# Fitting a nanobody to a peptidase surface of mixed charge

This site on a peptidase from Pseudomonadota asks a binder to handle several kinds of chemistry at once. A strand offers hydrophobic side chains and backbone hydrogen bonds, while nearby an acidic loop sits alongside an arginine, so a charge that suits one neighbour may repel another.

The target sequence: MSACAGSEPFALQVIGNSMMPEFPDGCIVIIEPDGVIKDGSYVVADTDEEVLLRRARTDGNKWWLEALEPGHPDIPSPGPTSMRGLVIQRAGRRRKDRKYYL

The starting nanobody: EVQLVESGGGLVQPGGSLRLSCAASGFTISTYVMAWFRQAPGKEREFVAESRKGSPTLYGASVVGRFTMSRDDSKNTVYLQMNSLRAEDTAVYYCAARRAGGYNRTFDYWGQGTLVTVSS

Here is the predicted structure of the unmutated complex.
């Protein structure tokens, strides 16, 4: 197996406000690399400058990455092959803070 | 010549802690994605942690909350602080590096590894 990111889930701790209110600063998300990414999916993606948590959007031809908080410009994306994977869970210390995504 | 040298491995009891170091030479880590992987005998290599300067650290789901990766760009070194160790953490731990940017996520540079044994 390659040493690249494989099929195993991984985690990211959210930094900043760009995905408020759904993903507050400091929350932990679990990412499935093999998850199917559709319009509206939450994803972790690489850009030339950084790794980001965003909402993936498509009109059928083009993809872009969208913050939930206003004031953050959309980022053009080549599409799902440029994305690390699909957010499937928001982890939390309390059960009520946990959420699963389809 | 690029070189990654891991250190800090050893024998530790369950619940214990270790800190691994990876000293890089031949390149400056500030423009690289640095990572830790591990491989237990008879198993495939497993992602442990990844750090890109200015980005959140990524962790394998099995280690999140227990392991912390950090960078010291002035010493050209990355670290893996491993807490609450379990028997299943026993493995050879490898430091790896790739250039930041783009969409190719293959790691080109690898250290020789340092053995961590967690045994009661």
């Amino acid at each position: 197996m390659s040493a690249c990111a494989g099929s195993e889930p991984f985690a990211l701790q959210v930094i900043g406000n760009s995905m408020m209110p759904e993903f507050p600063d400091g929350c932990i998300v679990i990412i499935e690399p093999d998850g199917v990414i559709k319009d509206g999916s939450y994803v972790v993606a690489d850009t030339d400058e950084e790794v980001l948590l965003r909402r993936a959007r498509t009109d059928g031809n083009k993809w872009w990455l969208e913050a939930l908080e206003p004031g953050h410009p959309d980022i053009p994306s080549p599409g799902p092959t440029s994305m690390r994977g699909l957010v499937i869970q928001r982890a939390g210390r309390r059960r009520k803070d946990r959420k699963y995504y389809l | 010549e690029v070189q990654l040298v891991e250190s800090g491995g050893g024998l530790v009891q369950p619940g214990g802690s270790l800190r691994l170091s990876c000293a890089a030479s031949g390149f400056t880590i500030s423009t690289y994605v640095m990572a830790w992987f591990r491989q237990a005998p008879g198993k495939e290599r497993e992602f442990v942690a990844e750090s890109r300067k200015g980005s959140p650290t990524l962790y394998g789901a099995s280690v999140v909350g227990r392991f912390t990766m950090s960078r010291d760009d002035s010493k050209n070194t990355v670290y893996l602080q491993m807490n609450s160790l379990r028997a299943e953490d026993t493995a050879v731990y490898y430091c790896a590096a790739r250039r930041a940017g783009g969409y190719n996520r293959t790691f080109d540079y690898w250290g020789q590894g340092t053995l961590v044994t967690v045994s009661s």

All structures here are computed, and every effect comes from a structure prediction model's rating of the interface, with nothing measured. Numbering runs sequentially along each chain and follows no antibody scheme. Each variant is compared with the parent sequence, meaning the best design up to that point.

## CDR2 at the target strand

Changing binder Tyr59 to Ala is predicted to be advantageous. Both residues make the same backbone-to-backbone hydrogen bond with target Ala11, so that link does not need the ring. Framework Phe37 and Trp110 lose contact with target Ala3, and nothing in the contacts explains the gain. Ala59 is carried forward.

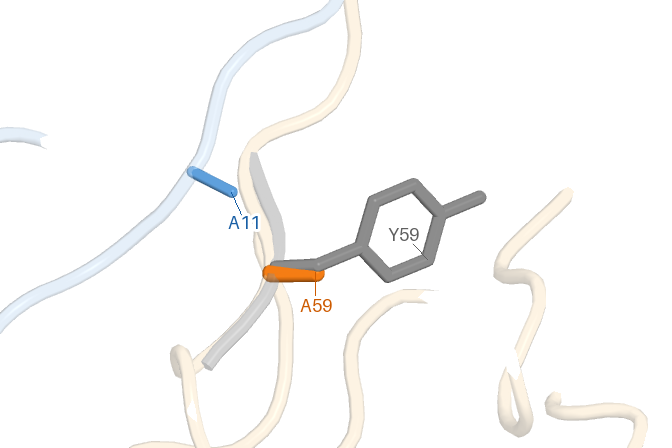
Tyr59 to Ala beside target Ala11, with the old side chain in gray, the new one in orange and the target in blue. Dashes in these pictures mark polar contacts in a single prediction; the text follows the consensus of the predictions, so the two can differ.

## The middle of CDR3

With binder Tyr103 to Ala, predicted binding is weaker. The tyrosine rests against target Pro78 and Ser82, whereas alanine makes no lasting contact. Framework Arg45 and Trp110 now reach target Met1, but this apparently does not make up for the missing ring, and Tyr103 stays.

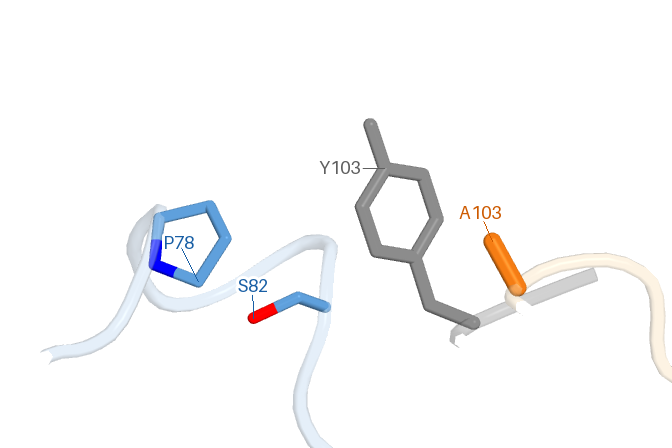
Tyr103 to Ala, with target Pro78 and Ser82.

The modelled interface deteriorates when the substitution is binder Gly101 to Ala. Glycine only grazes target Thr47 and Asp48, and alanine holds no steady contact. The loop may need glycine's backbone freedom or small size here, and it is retained.

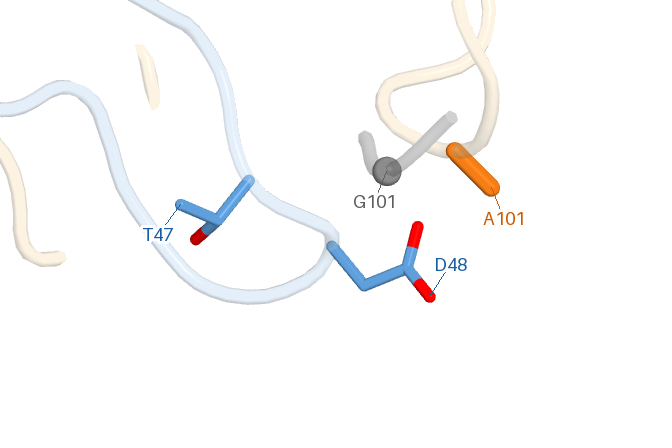
Gly101 to Ala near target Thr47 and Asp48.

## CDR2 between the strand and the acidic loop

Binder Thr57 to His is predicted to be severely damaging. Threonine lightly brushes target Ala11, Leu12 and Gln13, while the histidine variant cannot be placed on the target with confidence. A bulky ring may disturb this stretch of CDR2, and the variant is dropped.

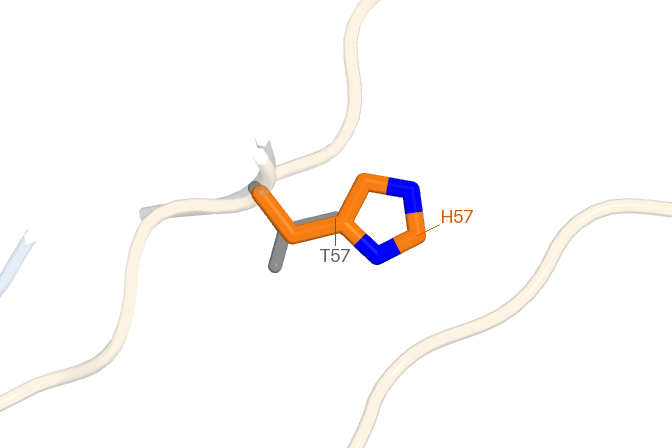
Thr57 to His, with no target residue close enough to be drawn.

Changing binder Arg52 to Lys makes predicted binding much weaker. Arginine hydrogen bonds to the backbone of target Thr47, Asp48 and Glu49 and lies against target Glu49 and Glu50. With lysine, no reliable binding mode emerges. Positive charge alone seems insufficient, probably because one amine cannot reproduce the spread of hydrogen bond donors on a flat guanidinium group. Arg52 stays.

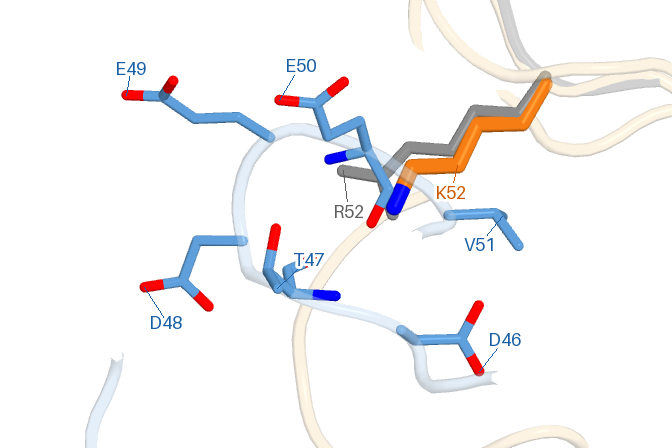
Arg52 to Lys, overlaid on the parent's pose, with target residues Asp46 through Val51.

For binder Ala59 to Pro, the modelled interface deteriorates sharply. Alanine pairs its backbone with target Ala11, and the proline variant has no dependable pose. Proline lacks an amide hydrogen and restricts the backbone, either of which could spoil strand-like pairing. The parent sequence keeps Ala59.

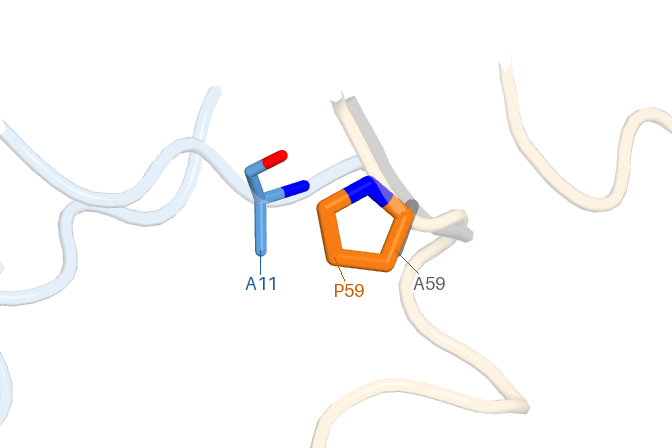
Ala59 to Pro, overlaid on the parent's pose, beside target Ala11.

## CDR3 around target Asp46 and Arg84

For binder Arg105 to Phe, predicted binding is stronger. The arginine forms a salt bridge with target Asp46 and a hydrogen bond to the backbone of Ser82, but it also presses its charge against target Arg84. Phenylalanine packs against all three without that repulsion.

Binder Arg52 and Arg98 now both form salt bridges with target Asp46, although Arg52 loses its hydrogen bond to target Glu49 and binder Pro56 loses contact with target Leu12. The likely benefit is less crowding of positive charge while the aspartate still has partners. Phe105 joins the parent sequence.

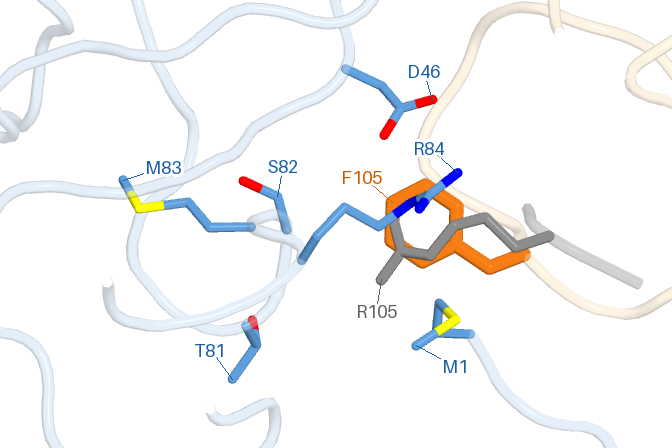
Arg105 to Phe among target residues including Asp46, Ser82 and Arg84.

Binder Gly102 to Tyr is predicted to be highly damaging. Glycine sits at the edge of contact with target Asp46 and Asp48. Tyrosine reaches target Thr47 and Pro78 and hydrogen bonds to the backbone of Pro76. Binder Arg52 also regains its bond to target Glu49, while Phe105 comes away from target Asp46.

Added contacts evidently do not guarantee a better prediction. The large side chain may force CDR3 into a less suitable shape, and Gly102 is kept.

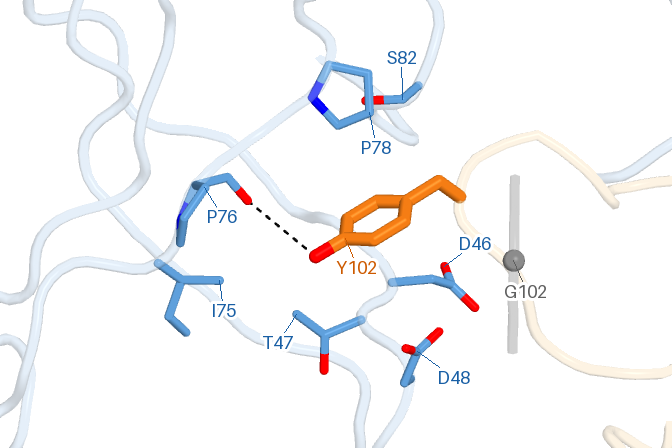
Gly102 to Tyr, with target residues including Thr47, Pro76 and Pro78.

Predicted binding is far weaker after changing binder Arg98 to Ile. The arginine pairs with target Asp46 while lying close to the like charge of Arg84, and the isoleucine variant cannot be docked confidently. Unlike at position 105, the salt bridge here seems worth more than relief from repulsion, so the substitution is discarded.

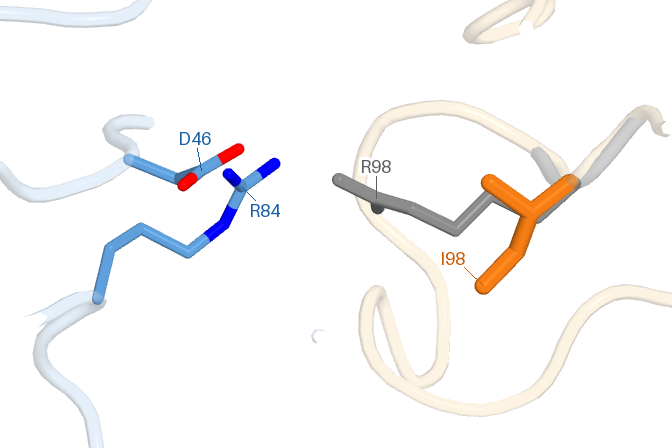
Arg98 to Ile, superimposed on the parent's pose, with target Asp46 and Arg84.

Reversing the charge, binder Arg98 to Asp, is also predicted to be severely damaging. An acid could in principle attract target Arg84, but it gives up the bridge to Asp46 and could repel that residue. No trustworthy pose results. Both substitutions suggest a need for arginine's reach and positive charge, and Arg98 remains.

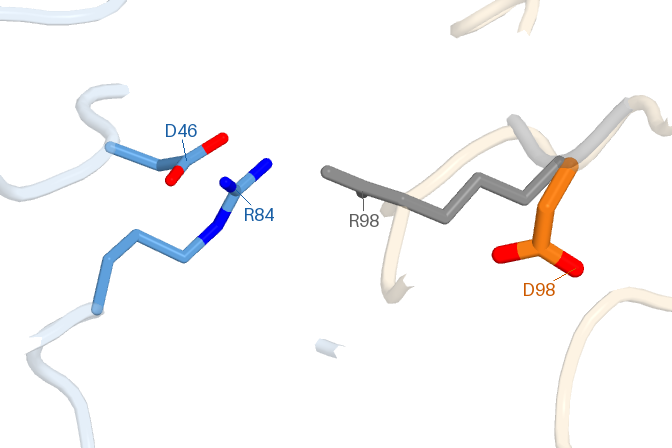
Arg98 to Asp, superimposed on the parent's pose, with target Asp46 and Arg84.

## CDR2 on the hydrophobic patch

With binder Leu58 to Met, the modelled interface deteriorates. Leucine sits against target Phe10 and Leu12. Methionine keeps Phe10 but trades Leu12 for Val51 and Arg84. Elsewhere, binder Phe47 gains contact with target Ala5, and Pro56 with target Leu12. The branched leucine probably fits this patch better than a flexible chain does, and it is retained.

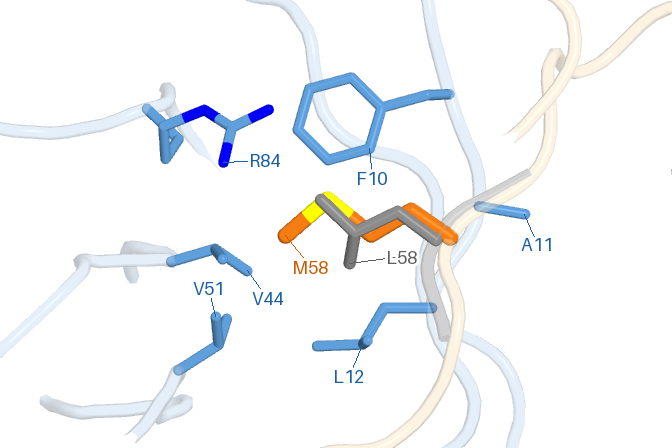
Leu58 to Met, with target residues including Phe10, Leu12, Val51 and Arg84.

Binder Leu58 to Tyr leaves predicted binding much weaker. Leucine's packing against target Phe10 and Leu12 gives way to an uncertain placement of the whole nanobody. Together with methionine, this suggests that the patch selects for shape as well as hydrophobicity. The parent sequence is unchanged.

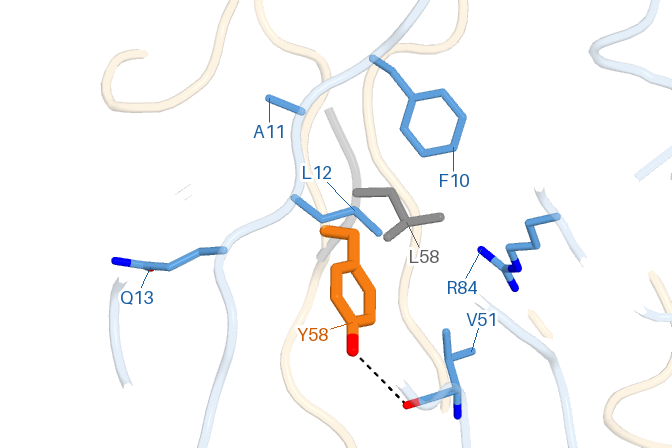
Leu58 to Tyr, with target residues including Phe10, Leu12 and Val51.

## Both loops at the charged patch

Changing binder Phe105 to Ile is predicted to be very damaging. The ring covers target Asp46, Ser82 and Arg84, whereas isoleucine yields no convincing complex. Removing the original positive charge is therefore unlikely to be the whole story at this position. A flat aromatic face, which can lie against an arginine, may matter too. Phe105 stays.

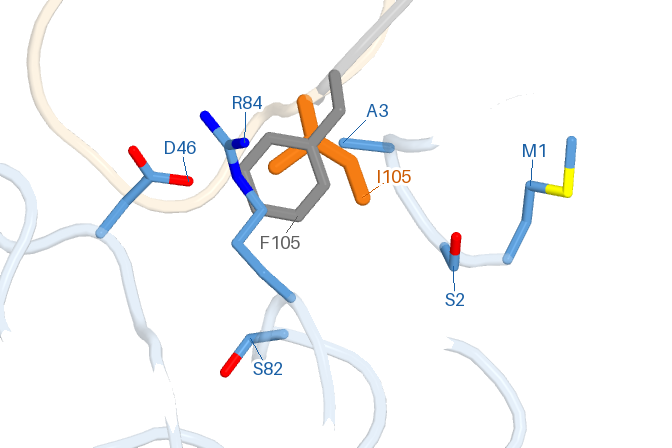
Phe105 to Ile, with target residues including Asp46, Ser82 and Arg84.

The modelled interface deteriorates greatly with binder Arg52 to Leu. In this parent, arginine bridges to target Asp46, hydrogen bonds to the backbone of Thr47 and Asp48, and touches target Glu50. Leucine's side chain can supply none of those polar links, and its pose is unresolved. As with lysine, the guanidinium appears to be what is missed, so Arg52 is kept.

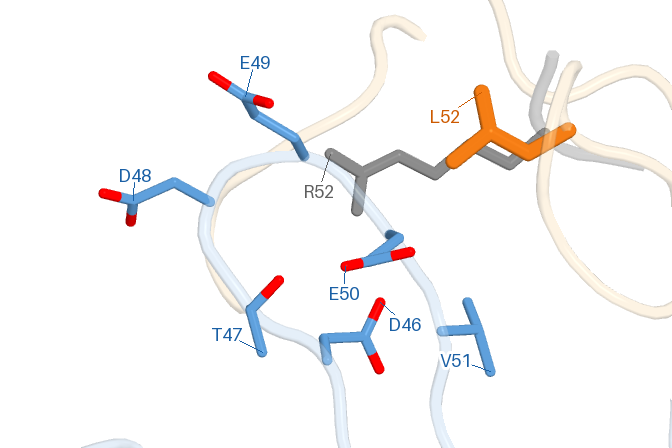
Arg52 to Leu beside target residues Asp46 through Val51.

After binder Phe105 to Glu, predicted binding is far weaker. The ring's packing against target Asp46, Ser82 and Arg84 is replaced by no reliable arrangement. Glutamate might pair with Arg84, but it would also bring negative charge close to Asp46 and, like isoleucine, lacks an aromatic face. It is not carried forward.

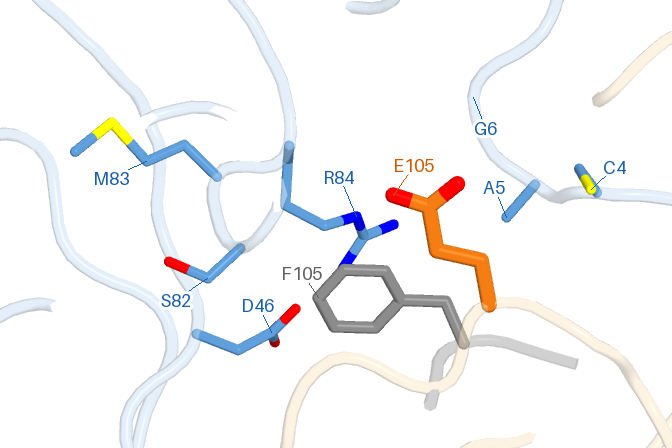
Phe105 to Glu, with target residues including Asp46, Ser82 and Arg84.

## CDR2 alongside target Ala11

With binder Thr57 to Val, the modelled interface improves. Both residues only skim target Ala11, Leu12 and Gln13, but binder Phe47 now meets target Ala5 and Pro56 regains target Leu12. Valine keeps threonine's compact, beta-branched shape, which histidine lacks, and swaps a hydroxyl for a methyl. That may settle the local strand. The two added contacts also appear with Leu58 to Met, so they alone do not ensure a gain. Val57 enters the parent sequence.

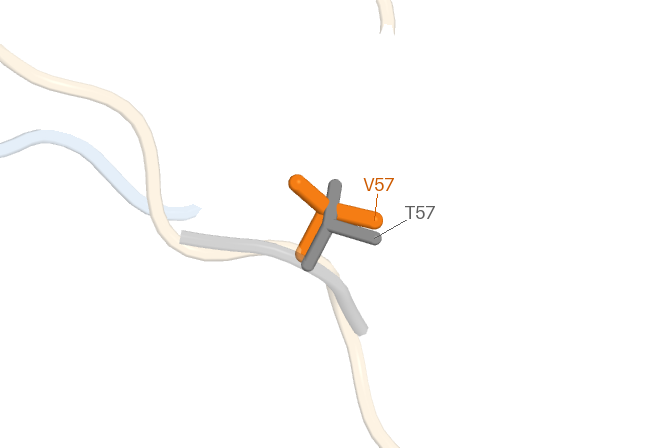
Thr57 to Val, with no target residue near enough to be shown.

Reverting binder Ala59 to Tyr is predicted to be damaging. The backbone hydrogen bond to target Ala11 persists, while binder Phe47 loses target Ala5. Alanine is thus preferred in two sequence backgrounds, perhaps through an indirect effect on how the framework sits, and it stays.

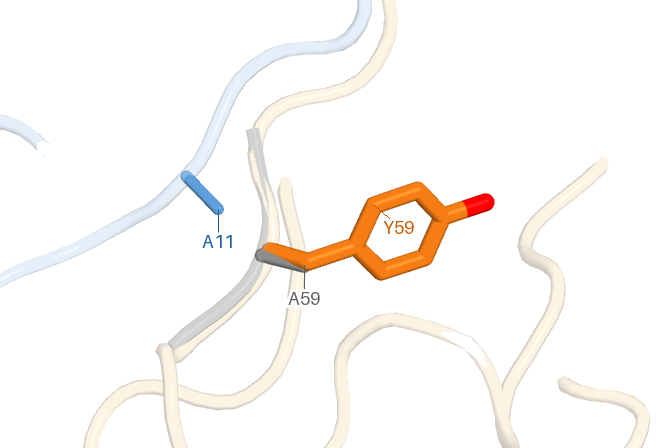
Ala59 to Tyr beside target Ala11.

## CDR3 at target Pro78 and Ser82

Binder Tyr103 to Ser makes predicted binding much weaker. Serine still touches target Ser82 but no longer reaches Pro78. Alanine also loses Pro78, which points to the value of an aromatic ring against proline, though the contacts do not explain why this drop is so large. Tyr103 is retained.

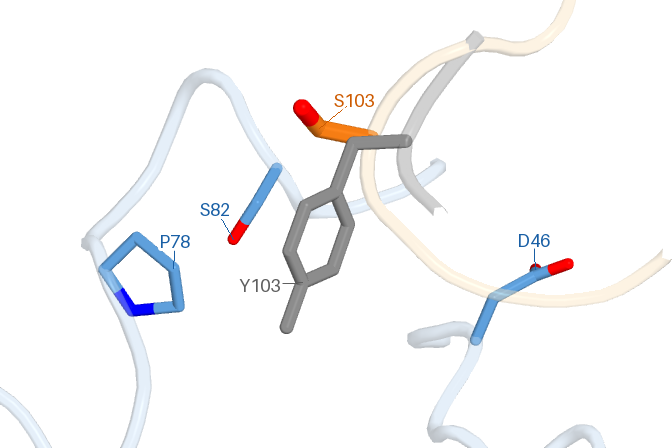
Tyr103 to Ser, with target Asp46, Pro78 and Ser82.

## The interface as a whole

The best design combines Thr57 to Val, Tyr59 to Ala and Arg105 to Phe. Its interface is modelled with confidence, and its predicted binding is much stronger than that of the starting nanobody.

Its sequence: EVQLVESGGGLVQPGGSLRLSCAASGFTISTYVMAWFRQAPGKEREFVAESRKGSPVLAGASVVGRFTMSRDDSKNTVYLQMNSLRAEDTAVYYCAARRAGGYNFTFDYWGQGTLVTVSS

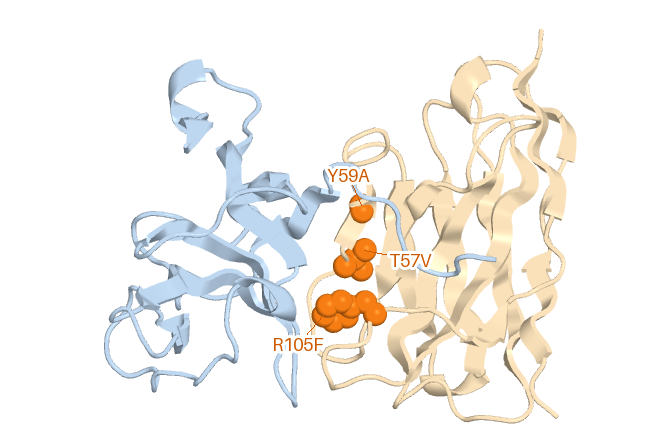
The final complex, with the target in pale blue, the binder in pale orange and the side chains that differ from the start as orange spheres.

Along the target strand, the predictions favor a compact valine at binder position 57, leucine at 58 against target Phe10 and Leu12, and alanine at 59 with its backbone free to pair with target Ala11. At the acidic loop they favor arginines at 52 and 98, both bridging to target Asp46, with Arg52 also holding the loop's backbone. Target Arg84 is met by an uncharged phenylalanine at 105 and by a salt bridge from binder Glu50, which no variant tests. Tyrosine at 103 covers target Pro78 and Ser82.

The predictions disfavor enlarging the glycines at 101 and 102, placing histidine at 57, methionine or tyrosine at 58, or proline or tyrosine at 59, and removing the rings at 103 and 105. They also argue against replacing Arg52, even with lysine, and against acids at 98 or 105, where a side chain near target Arg84 must also sit near Asp46.